Minibinder design against a Burkholderiales NucS C-terminal domain protein

The target was an endonuclease NucS C-terminal domain-containing protein from Burkholderiales.

Target sequence: MERQAPRKYLVVEPGADGAVSVTEMKRWCRQNPDRRPPNTDPDRGNSQKLARAFGYAGWSVELTATEVRISPSKEAAVQAAAVLDAESEPLEDEGESSEETAFALERQLQDFMVSNLRAIPVNGKRLRLHVDETSDGVEYPTSSNRRIDILARDEDDNFIVFELKRGQAPDSAIGQLLNYMGWVKLNLAKDKQVTGVIVARDISERMREAIVMTTNITLFEYQLRFELSAISQATATA

Starting binder sequence: MKERVSLRFRNKDGEIVEVPADYRLSLILSSGGKEIYIPVKPKNDEDLAKFLEFYFAEQGPQLLRFRR

Structure prediction before any mutation:
């Protein structure tokens, strides 16, 4: 099948702290009209022609068996390849996780997100954890005995409210997030903006449709990747 | 960047053998057709163990269970 499938055309860009952003090429061009090079109108050419136009403008264009990768420089392409290229084998299944396991995993997701906030831009701005005299932004207490999973600030000191769900995010997560955003707006933000973020393994089509009616909520699906590469010789290396 | 671990497995004689391997850990966030690949660099073995515990639980029963 892969021999007959068209190659994916991807724009890959470095982010903060070694992160790499990947966007389908035509979508990237639609999202970045002021940054795209000449002759990259996504509505006026096939993908191969557009990729060539990136190359003519000095972008790095790299072919693999399944993808065409477009990066703003050779350095960016090397950095992206180091992050993106991986081999792994699937495991046979064992069984189902318990509810206690799901709760523990949500805390671990929280820890990973907090440790990597700087690598996760929201509205194009870098984030930091909120800290005040009462609490840091991890499990931030509200007046109703409920706690915000992660409360962050952007470069302009606006507030970012994270709601984390292991597995599929239920529709109720939107309501829960809006309650926290409202509390932050009324009690902390004064004249600053408040943005919401839902992070889950799976985001339903219904939730994607519902979010269209909002202006300040972003959805992320998460995935973890662990890759092993055997070393061909098990000798000491200098 | 790749990090190194030692894989431990039992050979045909029943002896435990250690073989070095390179590994990489990543958290991937997806929104609106855009993906952000975030390399995860554990500080120590405890930190690595926590990530792997999360990783295996998220993969479900089809986790990194090597074929025979």
């Amino acid at each position: 099948m892969e021999r007959q499938a068209p190659r994916k055309y991807l724009v890959v860009e470095p982010g903060a702290d070694g992160a790499v952003s990947v966007t389908e090429m035509k979508r990237w061009c639609r999202q970045n009209p002021d940054r795209r090079p000449p002759n990259t109108d996504p509505d006026r050419g096939n993908s191969q022609k557009l990729a060539r136009a990136f190359g003519y403008a000095g972008w790095s264009v790299e072919l693999t068996a399944t993808e065409v990768r477009i990066s703003p420089s050779k350095e960016a392409a090397v950095q992206a390849a180091a992050v993106l290229d991986a081999e792994s084998e699937p495991l046979e299944d064992e069984g189902e996780s318990s509810e206690e396991t799901a709760f523990a995993l949500e805390r671990q997701l929280q820890d990973f997100m907090v440790s990597n906030l700087r690598a996760i831009p929201v509205n194009g701005k870098r984030l930091r954890l909120h800290v005040d005299e009462t609490s840091d932004g991890v499990e931030y207490p509200t007046s109703s005995n409920r706690r915000i999973d992660i409360l962050a600030r952007d470069e302009d000191d606006n507030f970012i409210v994270f709601e984390l769900k292991r597995g599929q995010a239920p529709d109720s997560a939107i309501g829960q997030l809006l309650n926290y955003m409202g509390w932050v707006k009324l009690n902390l933000a004064k004249d600053k903006q408040v943005t919401g973020v839902i992070v889950a393994r799976d985001i339903s089509e219904r939730m994607r449709e519902a979010i269209v009616m909002t202006t300040n909520i972003t959805l992320f699906e998460y995935q973890l990747r662990f890759e092993l590469s055997a070393i061909s010789q098990a000798t000491a290396t200098a | 960047m790749k990090e190194r671990v030692s894989l431990r497995f039992r050979n045909k004689d029943g002896e435990i053998v250690e073989v070095p391997a390179d590994y990489r850990l990543s958290l991937i966030l997806s929104s609106g057709g855009k993906e952000i690949y975030i390399p995860v660099k554990p500080k120590n073995d405890e930190d690595l163990a926590k990530f792997l515990e999360f990783y295996f639980a998220e993969q479900g029963p089809q986790l990194l269970r090597f074929r025979r």

Every structure and ranking here reflects a computed prediction of the interface, not a laboratory measurement.

The first candidate, Ser26→Tyr + Lys50→Leu, ranked higher than the starting binder and became the parent sequence. On the binder's second strand, Tyr26 kept serine's backbone hydrogen bond to target Arg225 and added packing against target Val83. Leu50, on the binder's helix, only grazed target Ala104 and Gln108. The ring's hydrophobic contact may have helped, but the pose also shifted, and neither mutation was tested alone.

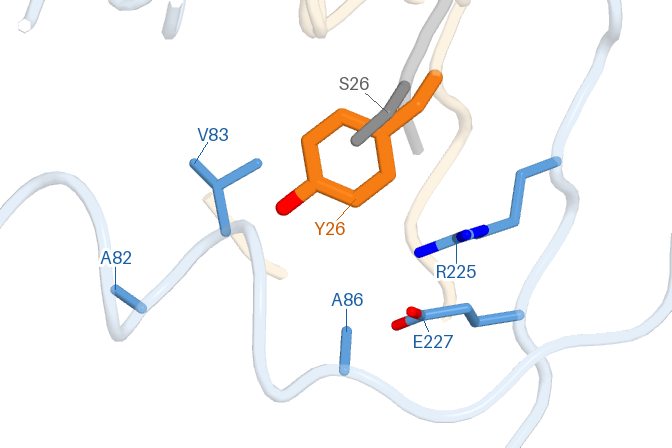
Ser26→Tyr near target Val83 and Arg225, with the old side chain gray, the new one orange and target residues blue. Dashes in these pictures mark polar contacts in a single prediction; the discussion ignores those that don't recur across predictions.

Leu25→Asp + Tyr37→Phe ranked far lower, and no reliable pose emerged. Binder Leu25 had rested against target Phe112 and Phe226, while Tyr37, on the third strand, had paired with target Val20 and touched Val22, Val83 and Leu84. Phenylalanine keeps most of tyrosine's shape, so the likelier culprit was a charged aspartate placed against aromatic rings.

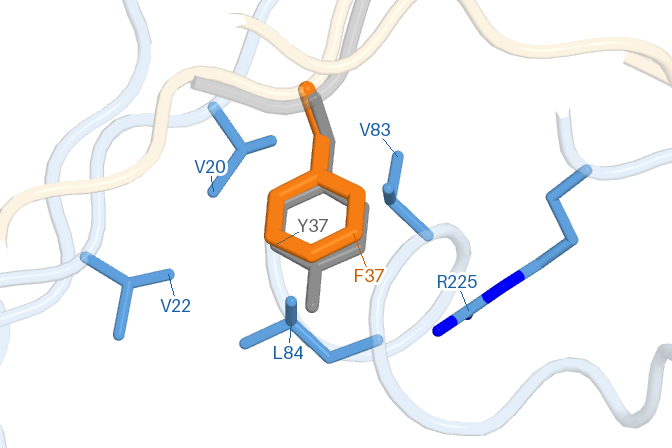
Tyr37→Phe laid onto the parent's pose, near target Val20, Val22, Val83 and Leu84.

Leu27→Met ranked below the parent sequence. Leucine, in the binder's second strand, had contacted target Leu109, Met113, Tyr222 and Leu224. Methionine kept Tyr222 and Leu224 but traded the others for Phe112, and binder Leu48 and Phe51 lost touch with target Phe226. The flexible, unbranched chain may have filled this hydrophobic site less snugly.

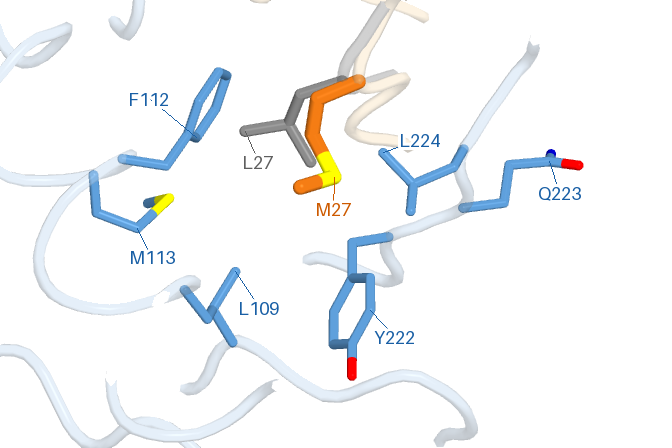
Leu27→Met among target Leu109, Phe112, Met113, Tyr222 and Leu224.

With Arg4→Ile + Tyr23→Asp + Arg24→Glu, the ranking fell sharply and the complex could not be placed with confidence. Binder Arg4 had leaned on target Ile231 and Tyr23 on target Phe226. Arg24 had hydrogen-bonded to the backbones of target Ala82 and Glu227. Losing an aromatic contact and bringing acidic groups near Glu227 could both have hurt, though their effects were not separated.

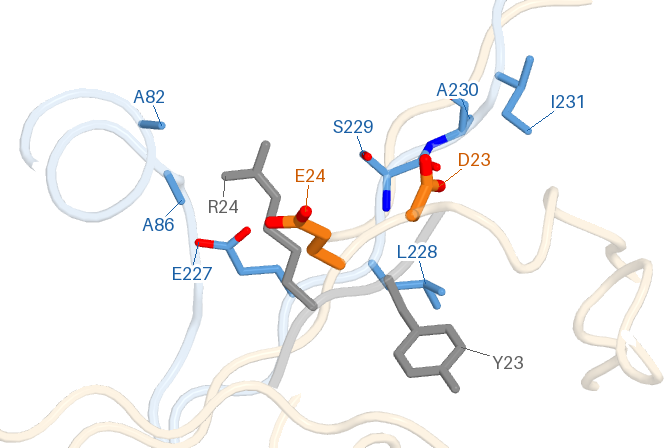
Tyr23→Asp and Arg24→Glu laid onto the parent's pose, near target Ala82, Glu227 and Leu228.

Ala21→Lys + Leu27→Met came out lower. Binder Ala21 had lightly brushed the target strand from Leu228 to Ile231, where lysine found no lasting contact. Met27 again gave up target Leu109 and Met113. The pose shifted, and binder Pro20 and Asp22 lost their backbone bonds to target Ile231 and Ser229. Since methionine alone had already ranked lower, the cost of the lysine was unclear.

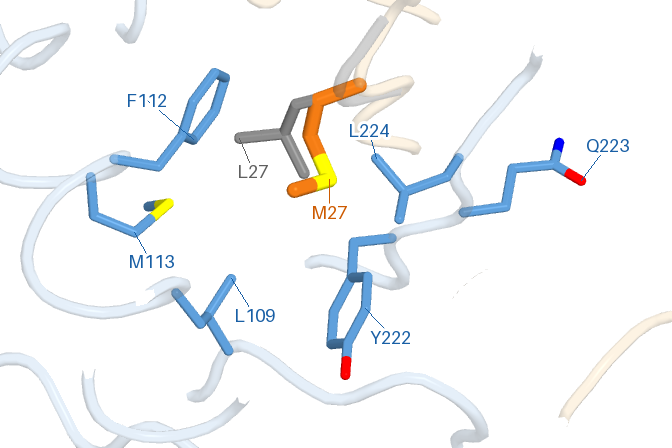
Leu27→Met in this candidate, with target Leu109, Phe112, Tyr222 and Leu224.

Leu25→Phe + Leu50→His + Phe54→Leu also ranked lower. Binder Phe25 kept target Phe226 but lost Phe112, and His50 only skimmed Gln108. On the binder's helix, position 54 moved from target Leu91 and Leu105 to Gln108, Leu109 and Leu224. In the altered pose, binder Leu48 and Phe51 left target Phe226, which may have mattered more than any one side chain.

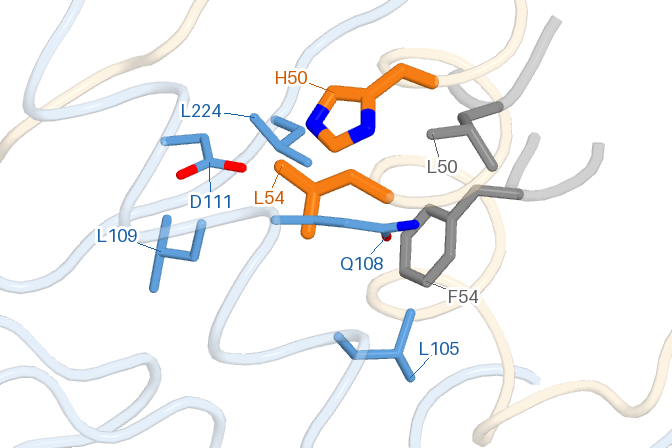
Phe54→Leu and Leu50→His near target Leu105, Gln108 and Leu109, with the old binder laid onto the new pose.

Tyr37→Pro + Phe54→Lys ranked about level with the parent sequence, which was retained. Proline, lacking a backbone NH, lost Tyr37's pairing with target Val20, and the packing went too. Lys54 left target Leu91 and Leu105 and scarcely reached Ala102. That the pose could shift and absorb these losses suggests that neither aromatic residue was essential.

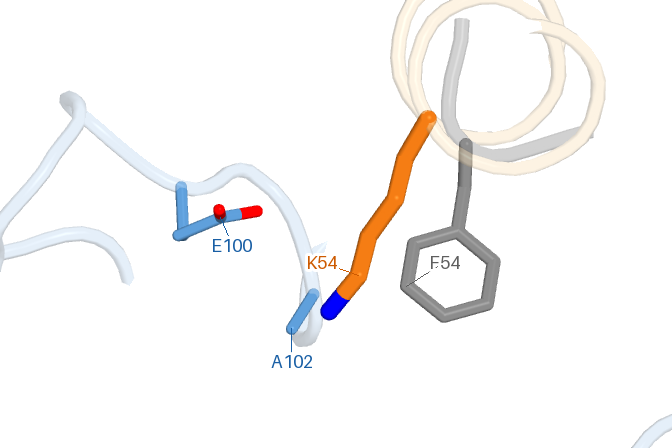
Phe54→Lys near target Glu100 and Ala102, with the old binder laid onto the new pose.

A much lower ranking followed Leu29→Lys + Glu35→Asn, with no trustworthy pose. Binder Leu29 had sat among target Met113, Ile120, Phe220 and Tyr222, whereas Glu35 had paired with target Val22 through its backbone, as asparagine also could. Putting lysine's charge into a hydrophobic cluster was the more plausible cause.

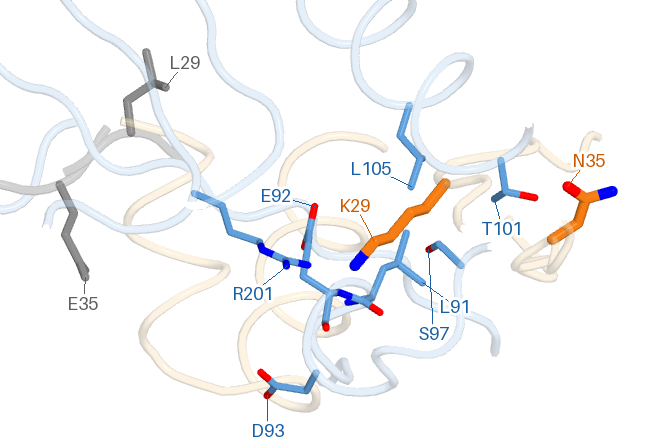
Leu29→Lys and Glu35→Asn laid onto the parent's pose, with target Leu91, Glu92, Asp93 and Leu105 among the residues drawn.

Pro20→Ala + Leu48→Lys left the ranking essentially unchanged and was not kept. Binder Ala20 preserved the backbone bond to target Ile231 without proline's packing, and Lys48, on the helix, no longer reached target Phe226. Both lost contacts appeared dispensable.

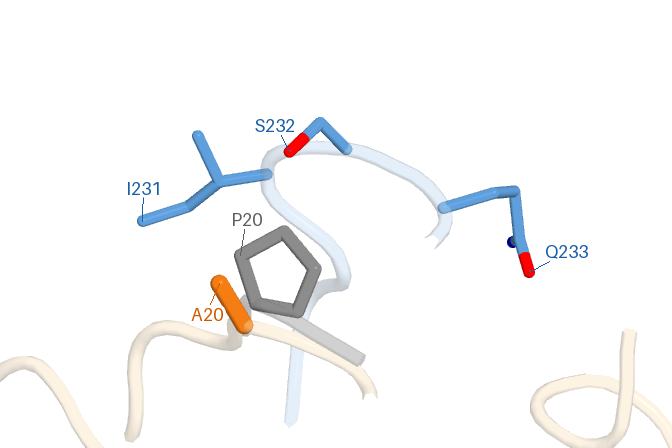
Pro20→Ala beside target Ile231, Ser232 and Gln233.

Leu50→Asn ranked lower. Leucine's light touch on target Ala104 and Gln108 vanished, and the pose moved, separating binder Leu25 from target Phe112 and binder Leu27 from target Leu109. So slight a direct contact hardly explains the result. Asparagine is a poorer helix former than leucine and may have unsettled the binder's helix.

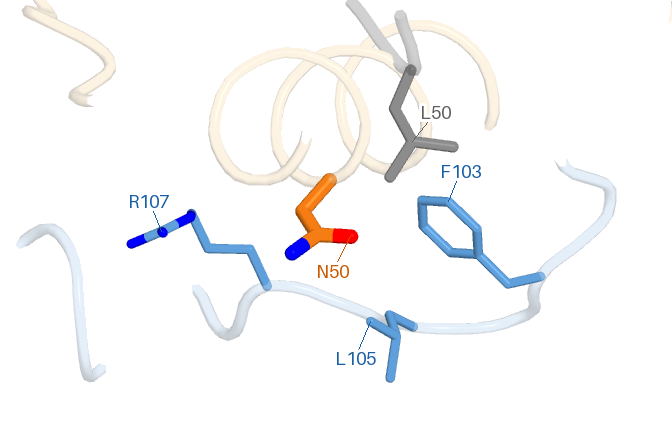
Leu50→Asn near target Phe103, Leu105 and Arg107, with the old binder laid onto the new pose.

Leu27→Trp + Glu58→Leu ranked on a par with the parent sequence and was set aside. Binder Trp27 kept target Leu109, Tyr222 and Leu224, lost Met113 and added Gln108 and Phe112. Binder position 58 had no persistent contact before or after. The site around position 27 apparently had room for a large ring, and keeping Leu109 may have distinguished tryptophan from methionine.

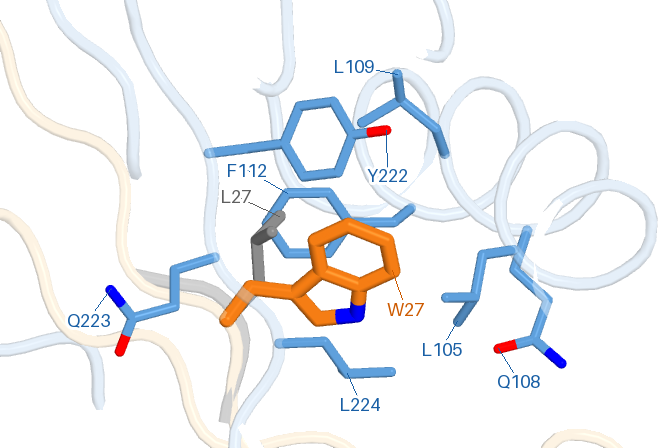
Leu27→Trp among target Gln108, Leu109, Phe112, Tyr222 and Leu224.

Asp47→Met made no real difference to the ranking and was not adopted. On the binder's helix, aspartate had hydrogen-bonded to target Gln108, while methionine lay against Ala104 and Gln108. The pose shifted, and the backbone of binder Lys43 picked up a bond to Gln108, perhaps compensating.

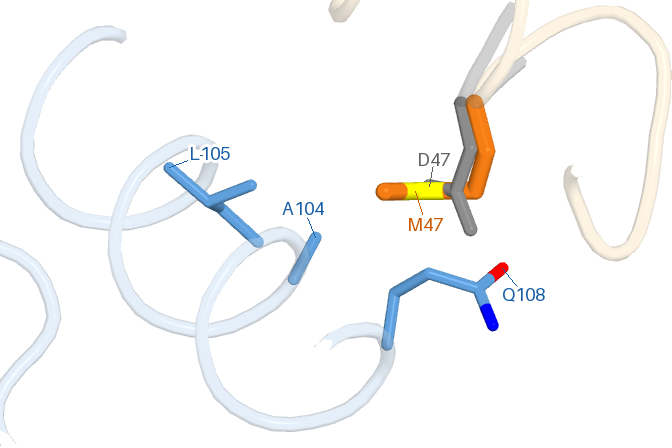
Asp47→Met near target Ala104, Leu105 and Gln108, with the old binder laid onto the new pose.

Ser30→Tyr ranked higher and was carried forward as the new parent sequence. Serine, near the end of the binder's second strand, had offered only backbone pairing with target Glu221. Tyrosine kept this, lay against target Glu221 and Gln223, and hydrogen-bonded to Gln223. A longer side chain with a polar tip probably suited this polar face of the target strand.

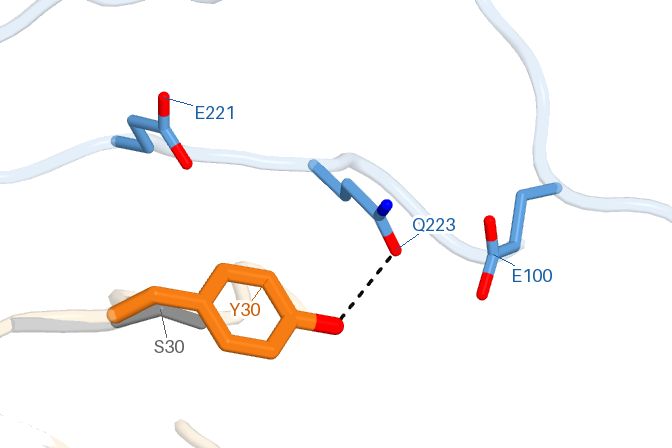
Ser30→Tyr with target Glu100, Glu221 and Gln223.

Leu7→Val + Pro20→Asp + Asp22→Glu ranked higher again and took over as the parent sequence. On the binder's first strand, Val7 gave up target Leu228, which binder Ala21 now contacted. Asp20 kept the backbone bond to target Ile231 and added backbone and side-chain bonds to Ser232. Glu22 stayed paired with target Ser229, though it came close to the like-charged Glu87. Binder Arg24 and Tyr26 also gained bonds to the backbone of target Asp85 and Val83, respectively. Longer strand pairing is a plausible explanation, but no mutation was isolated.

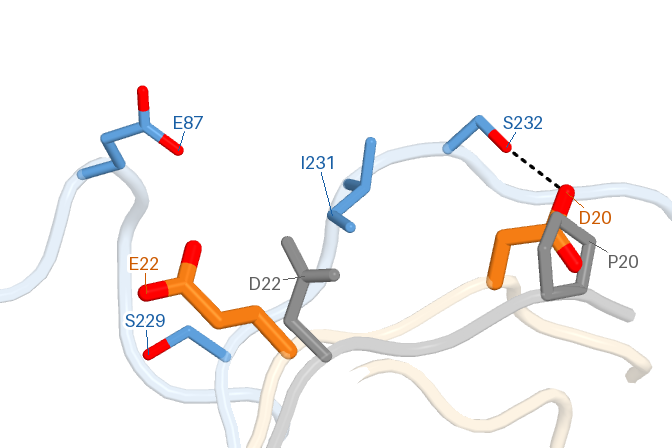
Pro20→Asp and Asp22→Glu with target Glu87, Ser229, Ile231 and Ser232.

Asp45→Leu lowered the ranking, although this position on the binder's helix had no stable target contact with either residue. Elsewhere, binder Arg24, Tyr26 and Gly32 lost hydrogen bonds to target Asp85, Val83 and Gln31, respectively. The effect was presumably indirect, perhaps because aspartate stabilizes the start of a helix.

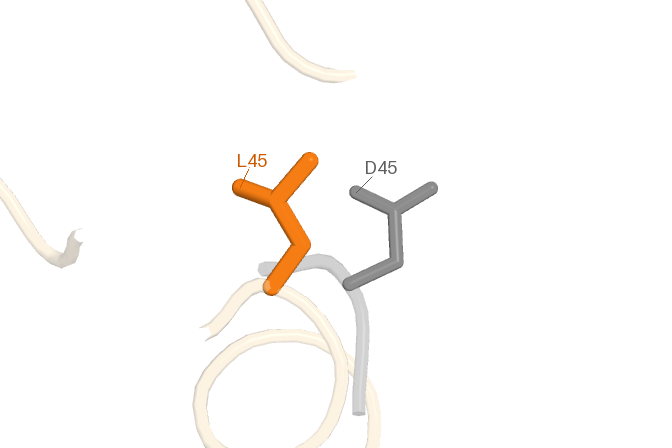
Asp45→Leu, with no target residue close enough to draw.

Tyr30→Arg + Asp45→Leu likewise ranked below the parent sequence. Binder Arg30 preserved the bonds to target Glu221 and Gln223 but not tyrosine's packing on Glu221. Leu45 again stayed clear of the target, and binder Tyr26 and Gly32 again lost their bonds, which pointed toward the leucine.

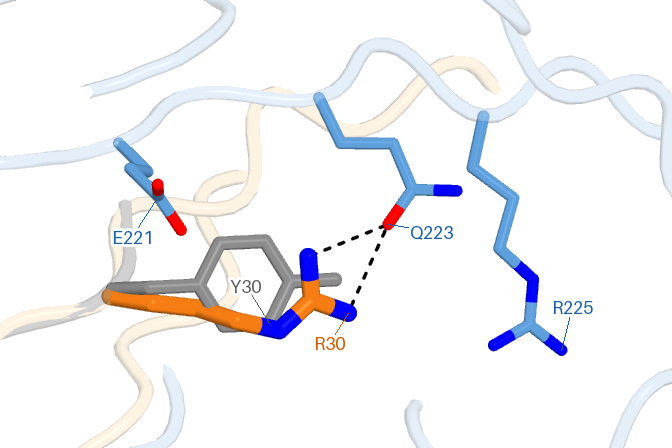
Tyr30→Arg beside target Glu221, Gln223 and Arg225.

Tyr30→Arg alone ranked about the same, so the parent sequence stayed. Arginine again held the backbone pairing with target Glu221 and the bond to Gln223, while binder Ile28 gained packing on Gln223. This supported blaming Leu45 for the previous drop and suggested that position 30 needed reach and hydrogen bonding more than a ring.

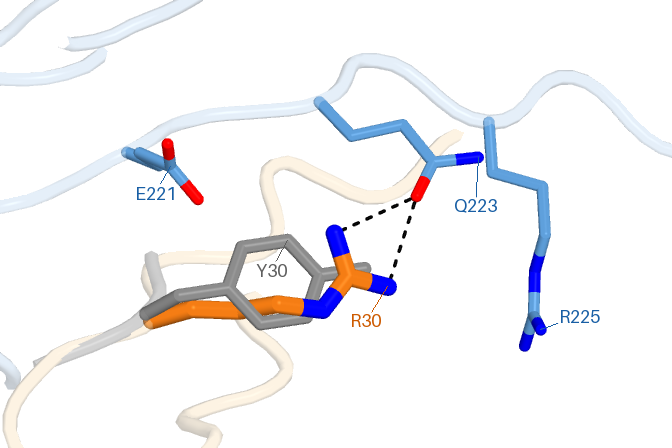
Tyr30→Arg as a single mutation, with target Glu221, Gln223 and Arg225.

The best design combined Leu7→Val + Pro20→Asp + Asp22→Glu + Ser26→Tyr + Ser30→Tyr + Lys50→Leu. It ranked far higher than the starting binder, with a confidently predicted interface.

Final binder sequence: MKERVSVRFRNKDGEIVEVDAEYRLYLILYSGGKEIYIPVKPKNDEDLALFLEFYFAEQGPQLLRFRR

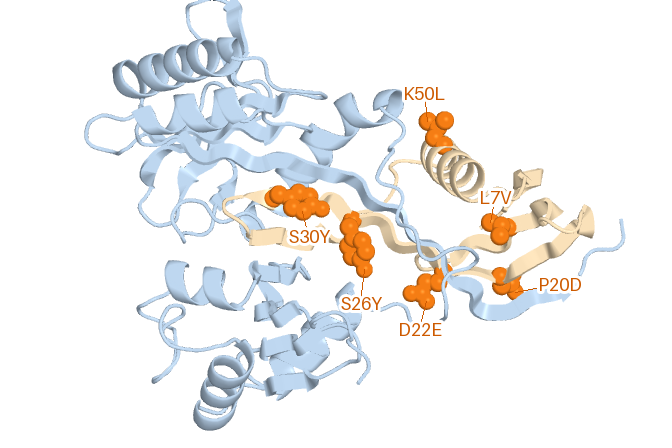
The final complex, with the target pale blue, the binder pale orange and side chains that differ from the start as orange spheres.

Against this target, the predictions favored a long binder strand, roughly residues 18 to 31, paired backbone to backbone with the target strand from Glu221 to Ala234. One face carried the hydrophobic contacts: binder Tyr23 and Leu25 on target Phe226, Leu27 on Leu109, Tyr222 and Leu224, and Leu29 among Met113, Ile120, Phe220 and Tyr222. Binder Phe51, Leu52 and Tyr55 also covered Phe226 from the helix. The strand's other face favored side chains able to hydrogen-bond, with Arg24 and Tyr26 reaching the target backbone around Val83, tyrosine or arginine at 30 reaching Gln223, and Asp20 meeting Ser232.

The predictions most strongly disfavored candidates with a charge at binder position 23, 25 or 29, although each carried other mutations too. They also argued against methionine at 27, asparagine at 50 and leucine at 45, while binder positions 37, 47, 48, 54 and 58 tolerated substantial changes in at least one candidate.